The target was a bacterial DUF2442 domain-containing protein, with this sequence: MPGTITLEAEVTNISKHCFWLLLGNEELAVSFNDFPWFKNATVEQLTDIQWPSADHLYWPKLDIDLSVQSIRNPAAFPLVSKT

The binder was a nanobody (VHH), which began as: EVQLLESGGGEVQPGGSLRLSCAASGFTSSSARMHWYRQAPGKQREWVSTITREGVTFYAESVKGRFTISRDNAKNTLYLQMSSLRAEDTAVYYCARDIDPYTPELVWGQGTLVTVKP

Predicted structure:
Amino acid sequence: MPGTITLEAEVTNISKHCFWLLLGNEELAVSFNDFPWFKNATVEQLTDIQWPSADHLYWPKLDIDLSVQSIRNPAAFPLVSKT
Amino acid sequence: EVQLLESGGGEVQPGGSLRLSCAASGFTSSSARMHWYRQAPGKQREWVSTITREGVTFYAESVKGRFTISRDNAKNTLYLQMSSLRAEDTAVYYCARDIDPYTPELVWGQGTLVTVKP
């Protein structure tokens, strides 16, 4: 039998506008407009990512914590108040 | 409630230097990421720099090597030391702080104008 697939966070693609994360079987875009500090990261810094709990991502070489929920629903909808 | 007040803006010649300050009040802000943004006339607000809770710093490519972000936690104050200023650095500079350490939602200051004379 095939072994159990170990689910890990992985950066799968980088463009000038965003990078993509694979989290288990979910793929999420991380926009540089919403998270601009990633723009100047090296590939080594950006791709060194940890997924210590279901809603928590950590980039140890950047010292950046993010919730998975913030990536799915970034503050790009602060329009409970305005565009 | 966090309140942020920027100061130190003014007119400067190309190649000059300024230090911006951002006083935080309302509660201790020493445990949050803090940022500088700027908005030039007719442009969208643009990220300039970030300092993390542990003091790791990030810079937009356009300011790297010329600007230094720092924070004095005893004074509850964020700084932006700007040097080698250019005309394209003319903008209103905004201080910002994360509301929550895990989300990109920000509290904004009112801004301070920096004008680099041609």
């Amino acid at each position: 039998m095939p072994g159990t697939i170990t689910l890990e966070a992985e950066v799968t693609n980088i463009s000038k506008h965003c990078f993509w994360l694979l989290l288990g079987n979910e793929e999420l875009a991380v926009s540089f407009n919403d998270f601009p500090w990633f723009k100047n990261a090296t590939v080594e810094q950006l791709t060194d990512i940890q997924w210590p709990s279901a809603d928590h991502l950590y980039w140890p070489k950047l010292d950046i914590d993010l919730s998975v929920q913030s990536i799915r629903n970034p503050a790009a909808f602060p329009l409970v108040s305005k565009t | 409630e966090v309140q942020l007040l920027e100061s130190g803006g003014g007119e400067v010649q190309p190649g000059g230097s300024l230090r911006l300050s951002c006083a935080a009040s309302g509660f201790t802000s020493s445990s949050a990421r803090m940022h500088w943004y700027r908005q030039a006339p007719g442009k969208q607000r643009e990220w300039v720099s970030t300092i993390t809770r542990e003091g790791v710093t990030f810079y937009a490519e356009s300011v790297k090597g010329r600007f230094t972000i720092s924070r004095d936690n005893a004074k509850n104050t964020l700084y932006l030391q700007m040097s080698s200023l250019r005309a394209e650095d003319t903008a209103v500079y905004y201080c910002a702080r994360d509301i929550d350490p895990y989300t990109p939602e920000l509290v904004w200051g009112q801004g301070t104008l920096v004008t680099v004379k041609p």

The target's site comprised strand residues H56, Y58 and D63 through S67, helix residues P36, W37 and S70, and loop residues N40, D55, L62 and F77. Numbering runs sequentially along each chain, without an antibody scheme. Every structure and every verdict on binding came from computation rather than measurement.

## Trial 1: T52H

The binder's T52, in CDR2, hydrogen-bonded to target D63 and rested against it. Histidine there was predicted to destabilize the complex. No reliable binding geometry emerged, perhaps because the ring could not fit where the small threonine had.

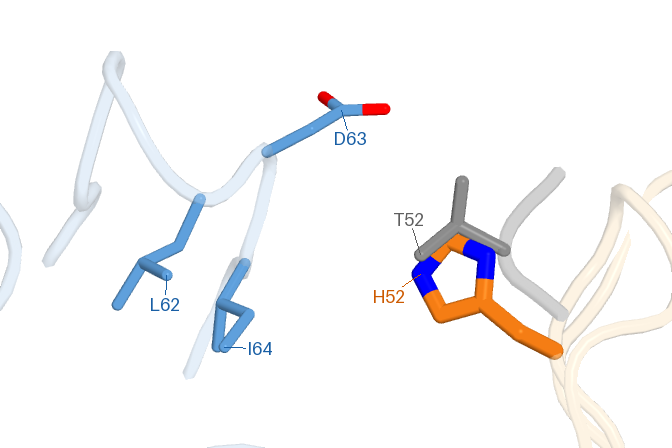
T52H near target L62, D63 and I64, with the old side chain gray, the new one orange and target residues blue. These views use one predicted model apiece and draw its polar contacts as dashes; the text follows the consensus of the predictions, so the two can differ.

## Trial 2: T50I, T52I, R53E, Y59N

In CDR2, T50 had grazed target W37, T52 had bonded to D63, R53 had formed a salt bridge with D65, and the Y59 backbone had hydrogen-bonded to N40. Together the replacements were expected to hurt, and the binder's placement became uncertain. Losing a hydroxyl and bringing an acid toward D65 were plausible causes, but their effects could not be separated.

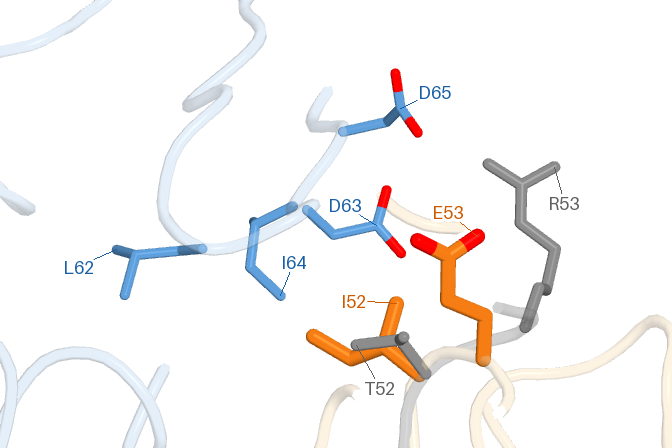
T52I and R53E overlaid on the incumbent's pose, beside target L62 through D65.

## Trial 3: R53K

Lysine replaced the CDR2 arginine that paired with target D65. This was predicted to stabilize the complex, and the variant became the incumbent. K53 kept the positive charge beside an acidic strand, but here it only brushed target D63, so the contacts did not explain the gain.

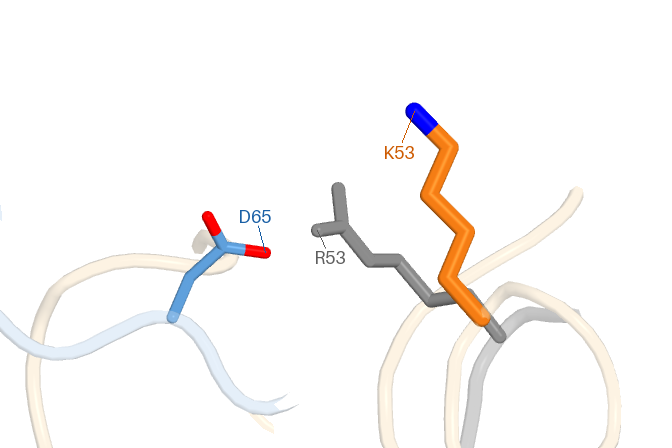
R53K beside target D65.

## Trial 4: H35L, G55K, F58I, L106A

H35 in CDR1 had leaned on target W37, and F58 in CDR2 on W37, L62 and I64. G55 in CDR2 and L106 in CDR3 had skimmed target D63 and L79, respectively. The set was expected to hurt badly and gave no dependable pose. Changing two rings around W37 may have loosened the packing there.

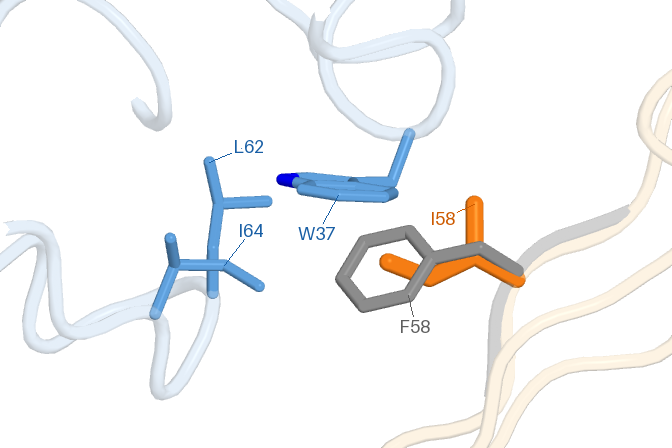
F58I overlaid on the incumbent's pose, with target W37, L62 and I64.

## Trial 5: P104G

P104 in CDR3 lay against target S70 and F77. Glycine was predicted to destabilize the complex severely, leaving its geometry unresolved. In this version of the loop, proline's packing or stiffness probably mattered.

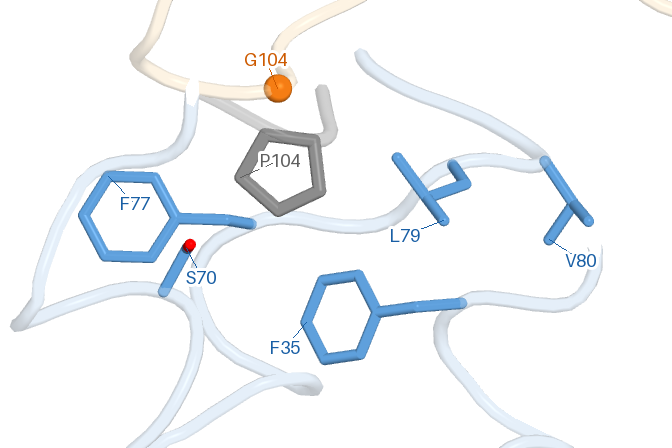
P104G with target F35, S70, F77, L79 and V80.

## Trial 6: P101E

Another CDR3 proline, P101, made glancing contact with target D65. Its replacement by glutamate was expected to hurt. E101 touched D65 just as lightly, so charge repulsion or a looser backbone may have been costly in this setting.

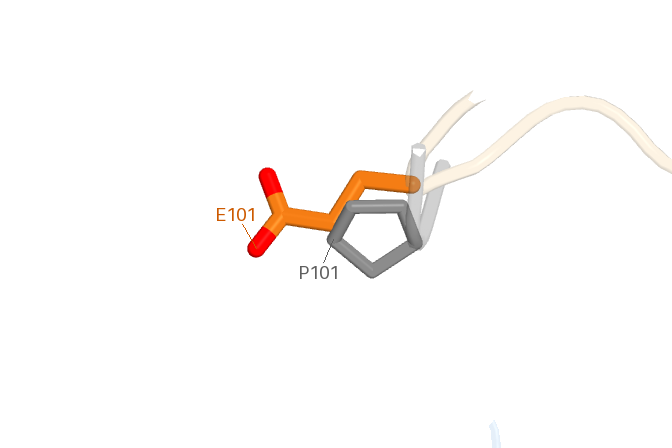
P101E, with no target residue near enough to be drawn.

## Trial 7: F58I

The binder's F58, nestled against target W37, L62 and I64, was now replaced alone. Isoleucine was predicted to destabilize the complex, and no trustworthy pose was found. Hydrophobicity alone seemed insufficient: a short, branched side chain probably could not span the patch as a flat ring did.

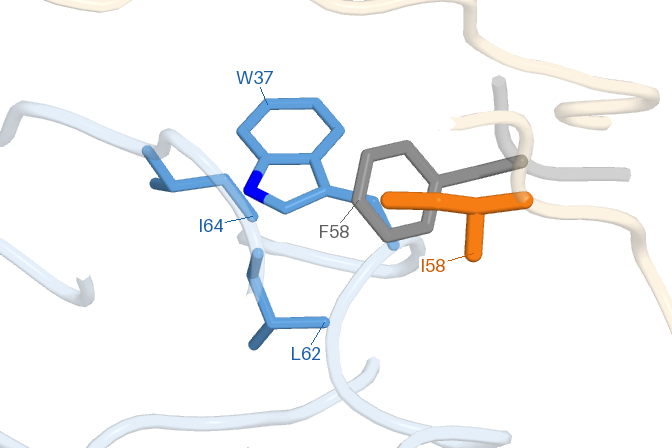
F58I beside target W37, L62 and I64.

## Trial 8: T52Y

Tyrosine took the place of the CDR2 threonine bonded to target D63. It was expected to hurt greatly, and the binder could not be placed with confidence. Tyrosine retained a hydroxyl, but at the end of a bulky ring, probably too far out to make the same bond.

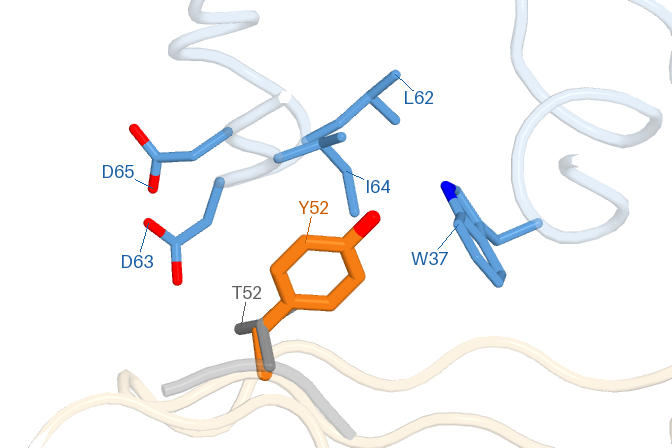
T52Y overlaid on the incumbent's pose, with target W37 and L62 through D65.

## Trial 9: E54H

E54 in CDR2 sat against target D63 and hydrogen-bonded to it through the binder's backbone. Histidine was expected to help, and it joined K53 in the incumbent. H54 kept both contacts and added a side-chain hydrogen bond to D63. Exchanging a like charge for a hydrogen-bond donor likely suited this aspartate.

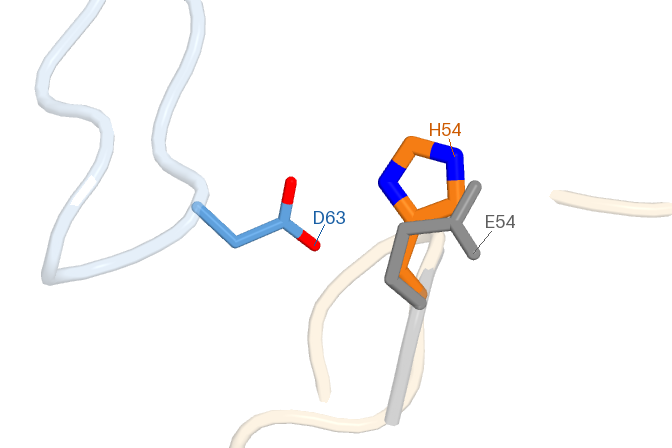
E54H beside target D63.

## Trial 10: R33Y, K53Y, F58W, T103S

R33 in CDR1 had hydrogen-bonded to the backbone of target D65, and F58 had covered W37, L62 and I64. K53 had brushed target D63, and T103 in CDR3 had grazed S67 and S70. The combination was predicted to destabilize the complex greatly, with no clear binding mode. Lost positive charges or crowding by aromatic rings could have been responsible.

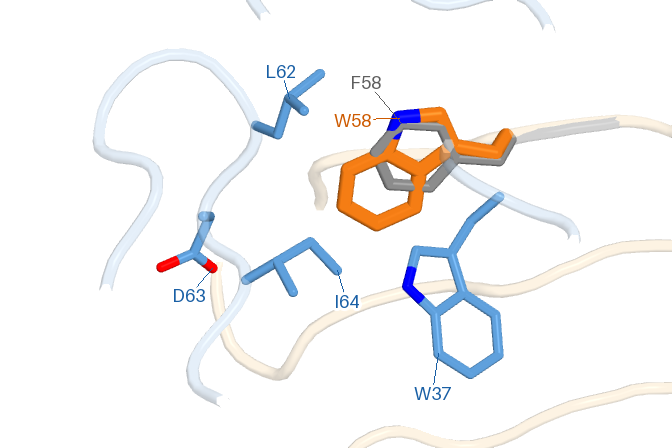
F58W overlaid on the incumbent's pose, with target W37 and L62 through I64.

## Trial 11: T57A, P101E, T103D, P104G

T57 in CDR2 had no lasting target contact. In CDR3, P101 had skimmed target D65, T103 had skimmed S67 and S70, and P104 now rested on F35, L66 and S70. Together the replacements were predicted to stabilize the complex, and all four entered the incumbent.

A57 still lacked a steady partner, E101 and D103 kept the same faint contacts, and G104 just reached target S70 and A75. These contacts did not account for the gain. P101E and P104G had each been unfavorable alone in an earlier incumbent, so their effects apparently depended on the surrounding sequence.

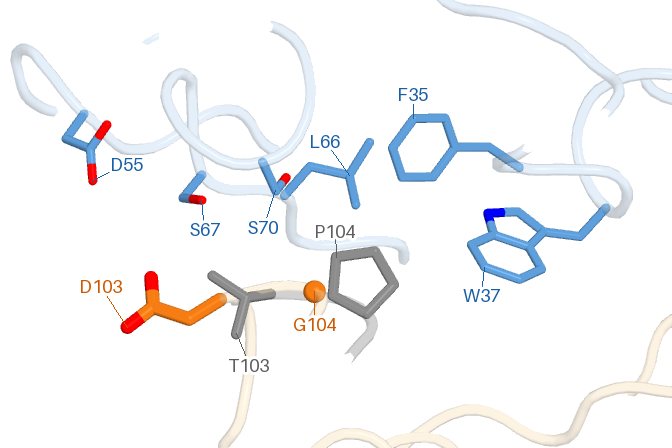
P104G and T103D with target F35, W37, D55, L66, S67 and S70.

## Trial 12: R33K

The binder's R33 donated a hydrogen bond to the backbone of target D65. Lysine was expected to help and was carried forward. K33 kept that bond and also lay against target W37. In CDR3, Y102 gained packing with target D55, and the G104 backbone hydrogen-bonded to S70. The slimmer cation may have let the surfaces settle closer together.

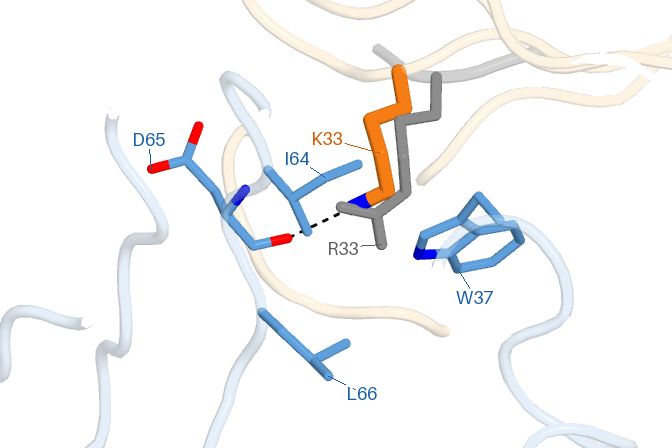
R33K among target W37, I64, D65 and L66.

## Trial 13: D103G

D103 in CDR3 only grazed target S67 and S70. Glycine was predicted to leave stability about unchanged, so the incumbent stayed. G103 brushed target D65 and S67, while framework R45 lost its packing with target F77, and Y102 with D55 and D65. Removing an acid near an acidic surface may have offset those losses.

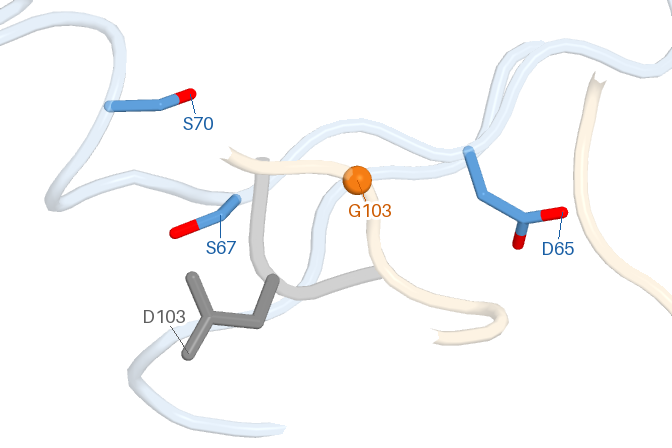
D103G near target D65, S67 and S70.

## Trial 14: T52I

The binder's T52 still held target D63 through packing and a hydrogen bond. Isoleucine alone was expected to hurt severely, and it yielded no credible pose. It branches like threonine but is larger and lacks the hydroxyl. Taken with histidine and tyrosine, this suggested a need for a small hydrogen-bond donor.

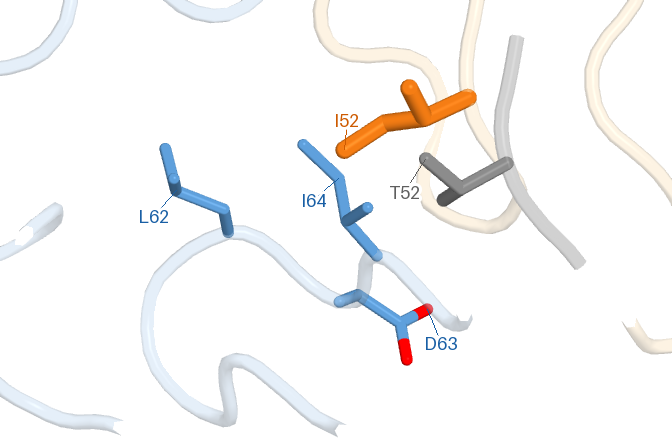
T52I beside target L62, D63 and I64.

## Trial 15: K33E

This replacement reversed the charge of K33, which contacted target W37 and the D65 backbone. It was predicted to destabilize the complex sharply, and the binding geometry became uncertain. Glutamate could not donate lysine's hydrogen bond and was probably repelled by target D63 and D65.

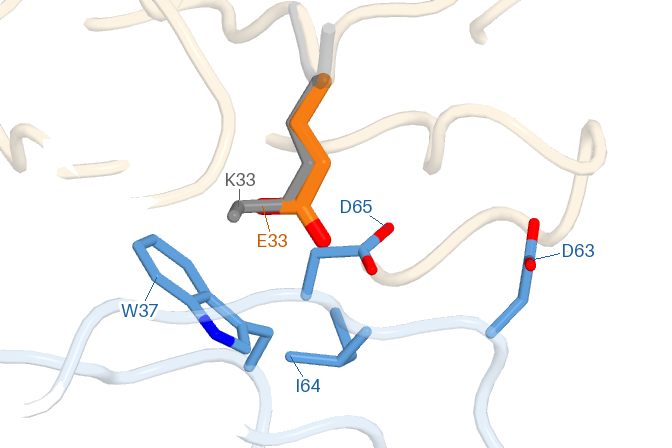
K33E overlaid on the incumbent's pose, with target W37, D63, I64 and D65.

## Trial 16: L106P

L106 in CDR3 had no persistent target contact in the incumbent. Proline there was expected to hurt. P106 packed against target L79, but the binder shifted, and its R45, T50 and Y102 lost their packing with F77, W37 and D55, respectively. Proline's constrained backbone may have gained a local contact at the expense of the wider fit.

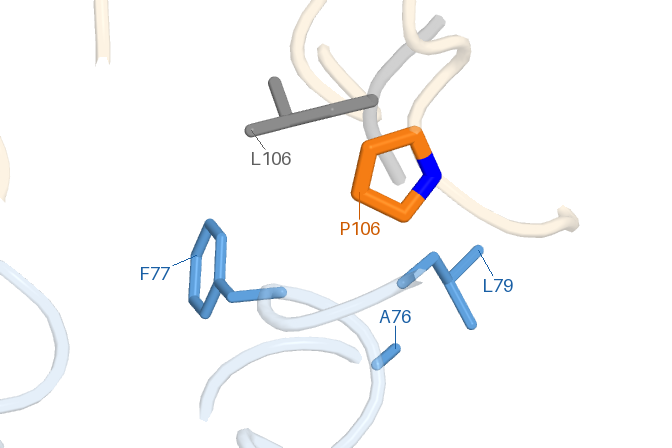
L106P near target A76, F77 and L79.

## Trial 17: T50S

T50 in CDR2 now pressed against target W37. Serine was predicted to destabilize the complex. S50 scarcely reached the tryptophan, suggesting that threonine's methyl group had supplied useful packing.

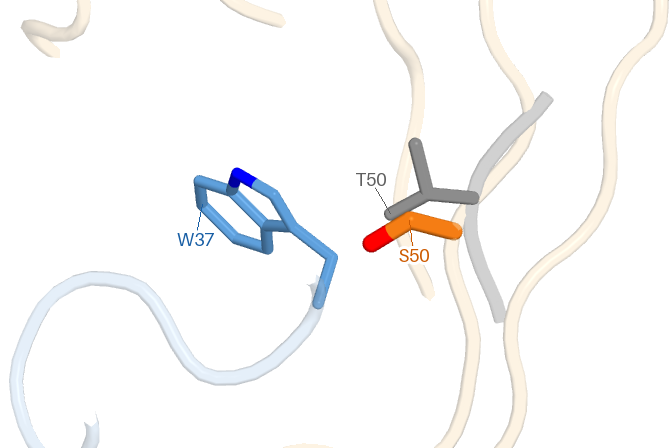
T50S beside target W37.

## The final design and what the target favored

The best design was the incumbent from trial 12, predicted to form a far more stable complex than the start, with a confidently modelled interface. It carried R33K, R53K, E54H, T57A, P101E, T103D and P104G.

Its sequence was: EVQLLESGGGEVQPGGSLRLSCAASGFTSSSAKMHWYRQAPGKQREWVSTITKHGVAFYAESVKGRFTISRDNAKNTLYLQMSSLRAEDTAVYYCARDIDEYDGELVWGQGTLVTVKP

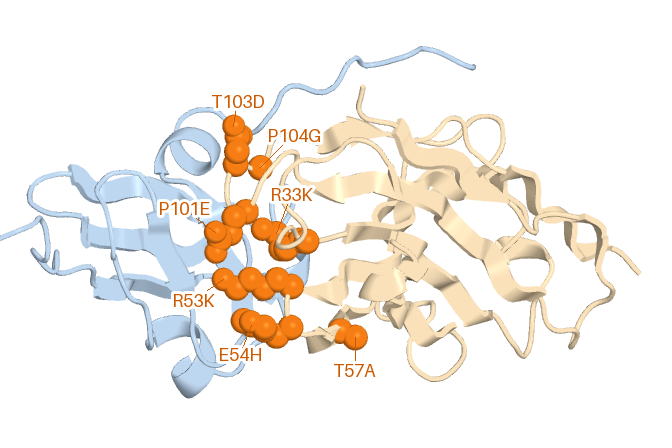
The whole final complex, with the target pale blue, the binder pale orange and side chains that differ from the start as orange spheres.

The predictions favored hydrogen-bond donors and positive charge facing the target's acidic strand. On the binder, that meant lysine at 33 for the D65 backbone, a small threonine at 52 and histidine at 54 for D63, and lysine at 53, which formed a salt bridge with D65 in the final model. Around target W37, they favored the ring of F58 and the methyl of T50, alongside H35 and W47.

In CDR3, Y102 packed broadly and paired backbones with target S67, while G104 bonded to S70. Framework R45 and W108 lay against target F77. The binder's R45, W47, Y102 and W108 were never varied, so their importance was inferred from contacts alone.

The predictions disfavored larger side chains at binder position 52, an acid at 33, smaller ones at 50 or 58, and proline at 106. They supported replacing the prolines at 101 and 104 only as part of a combined change.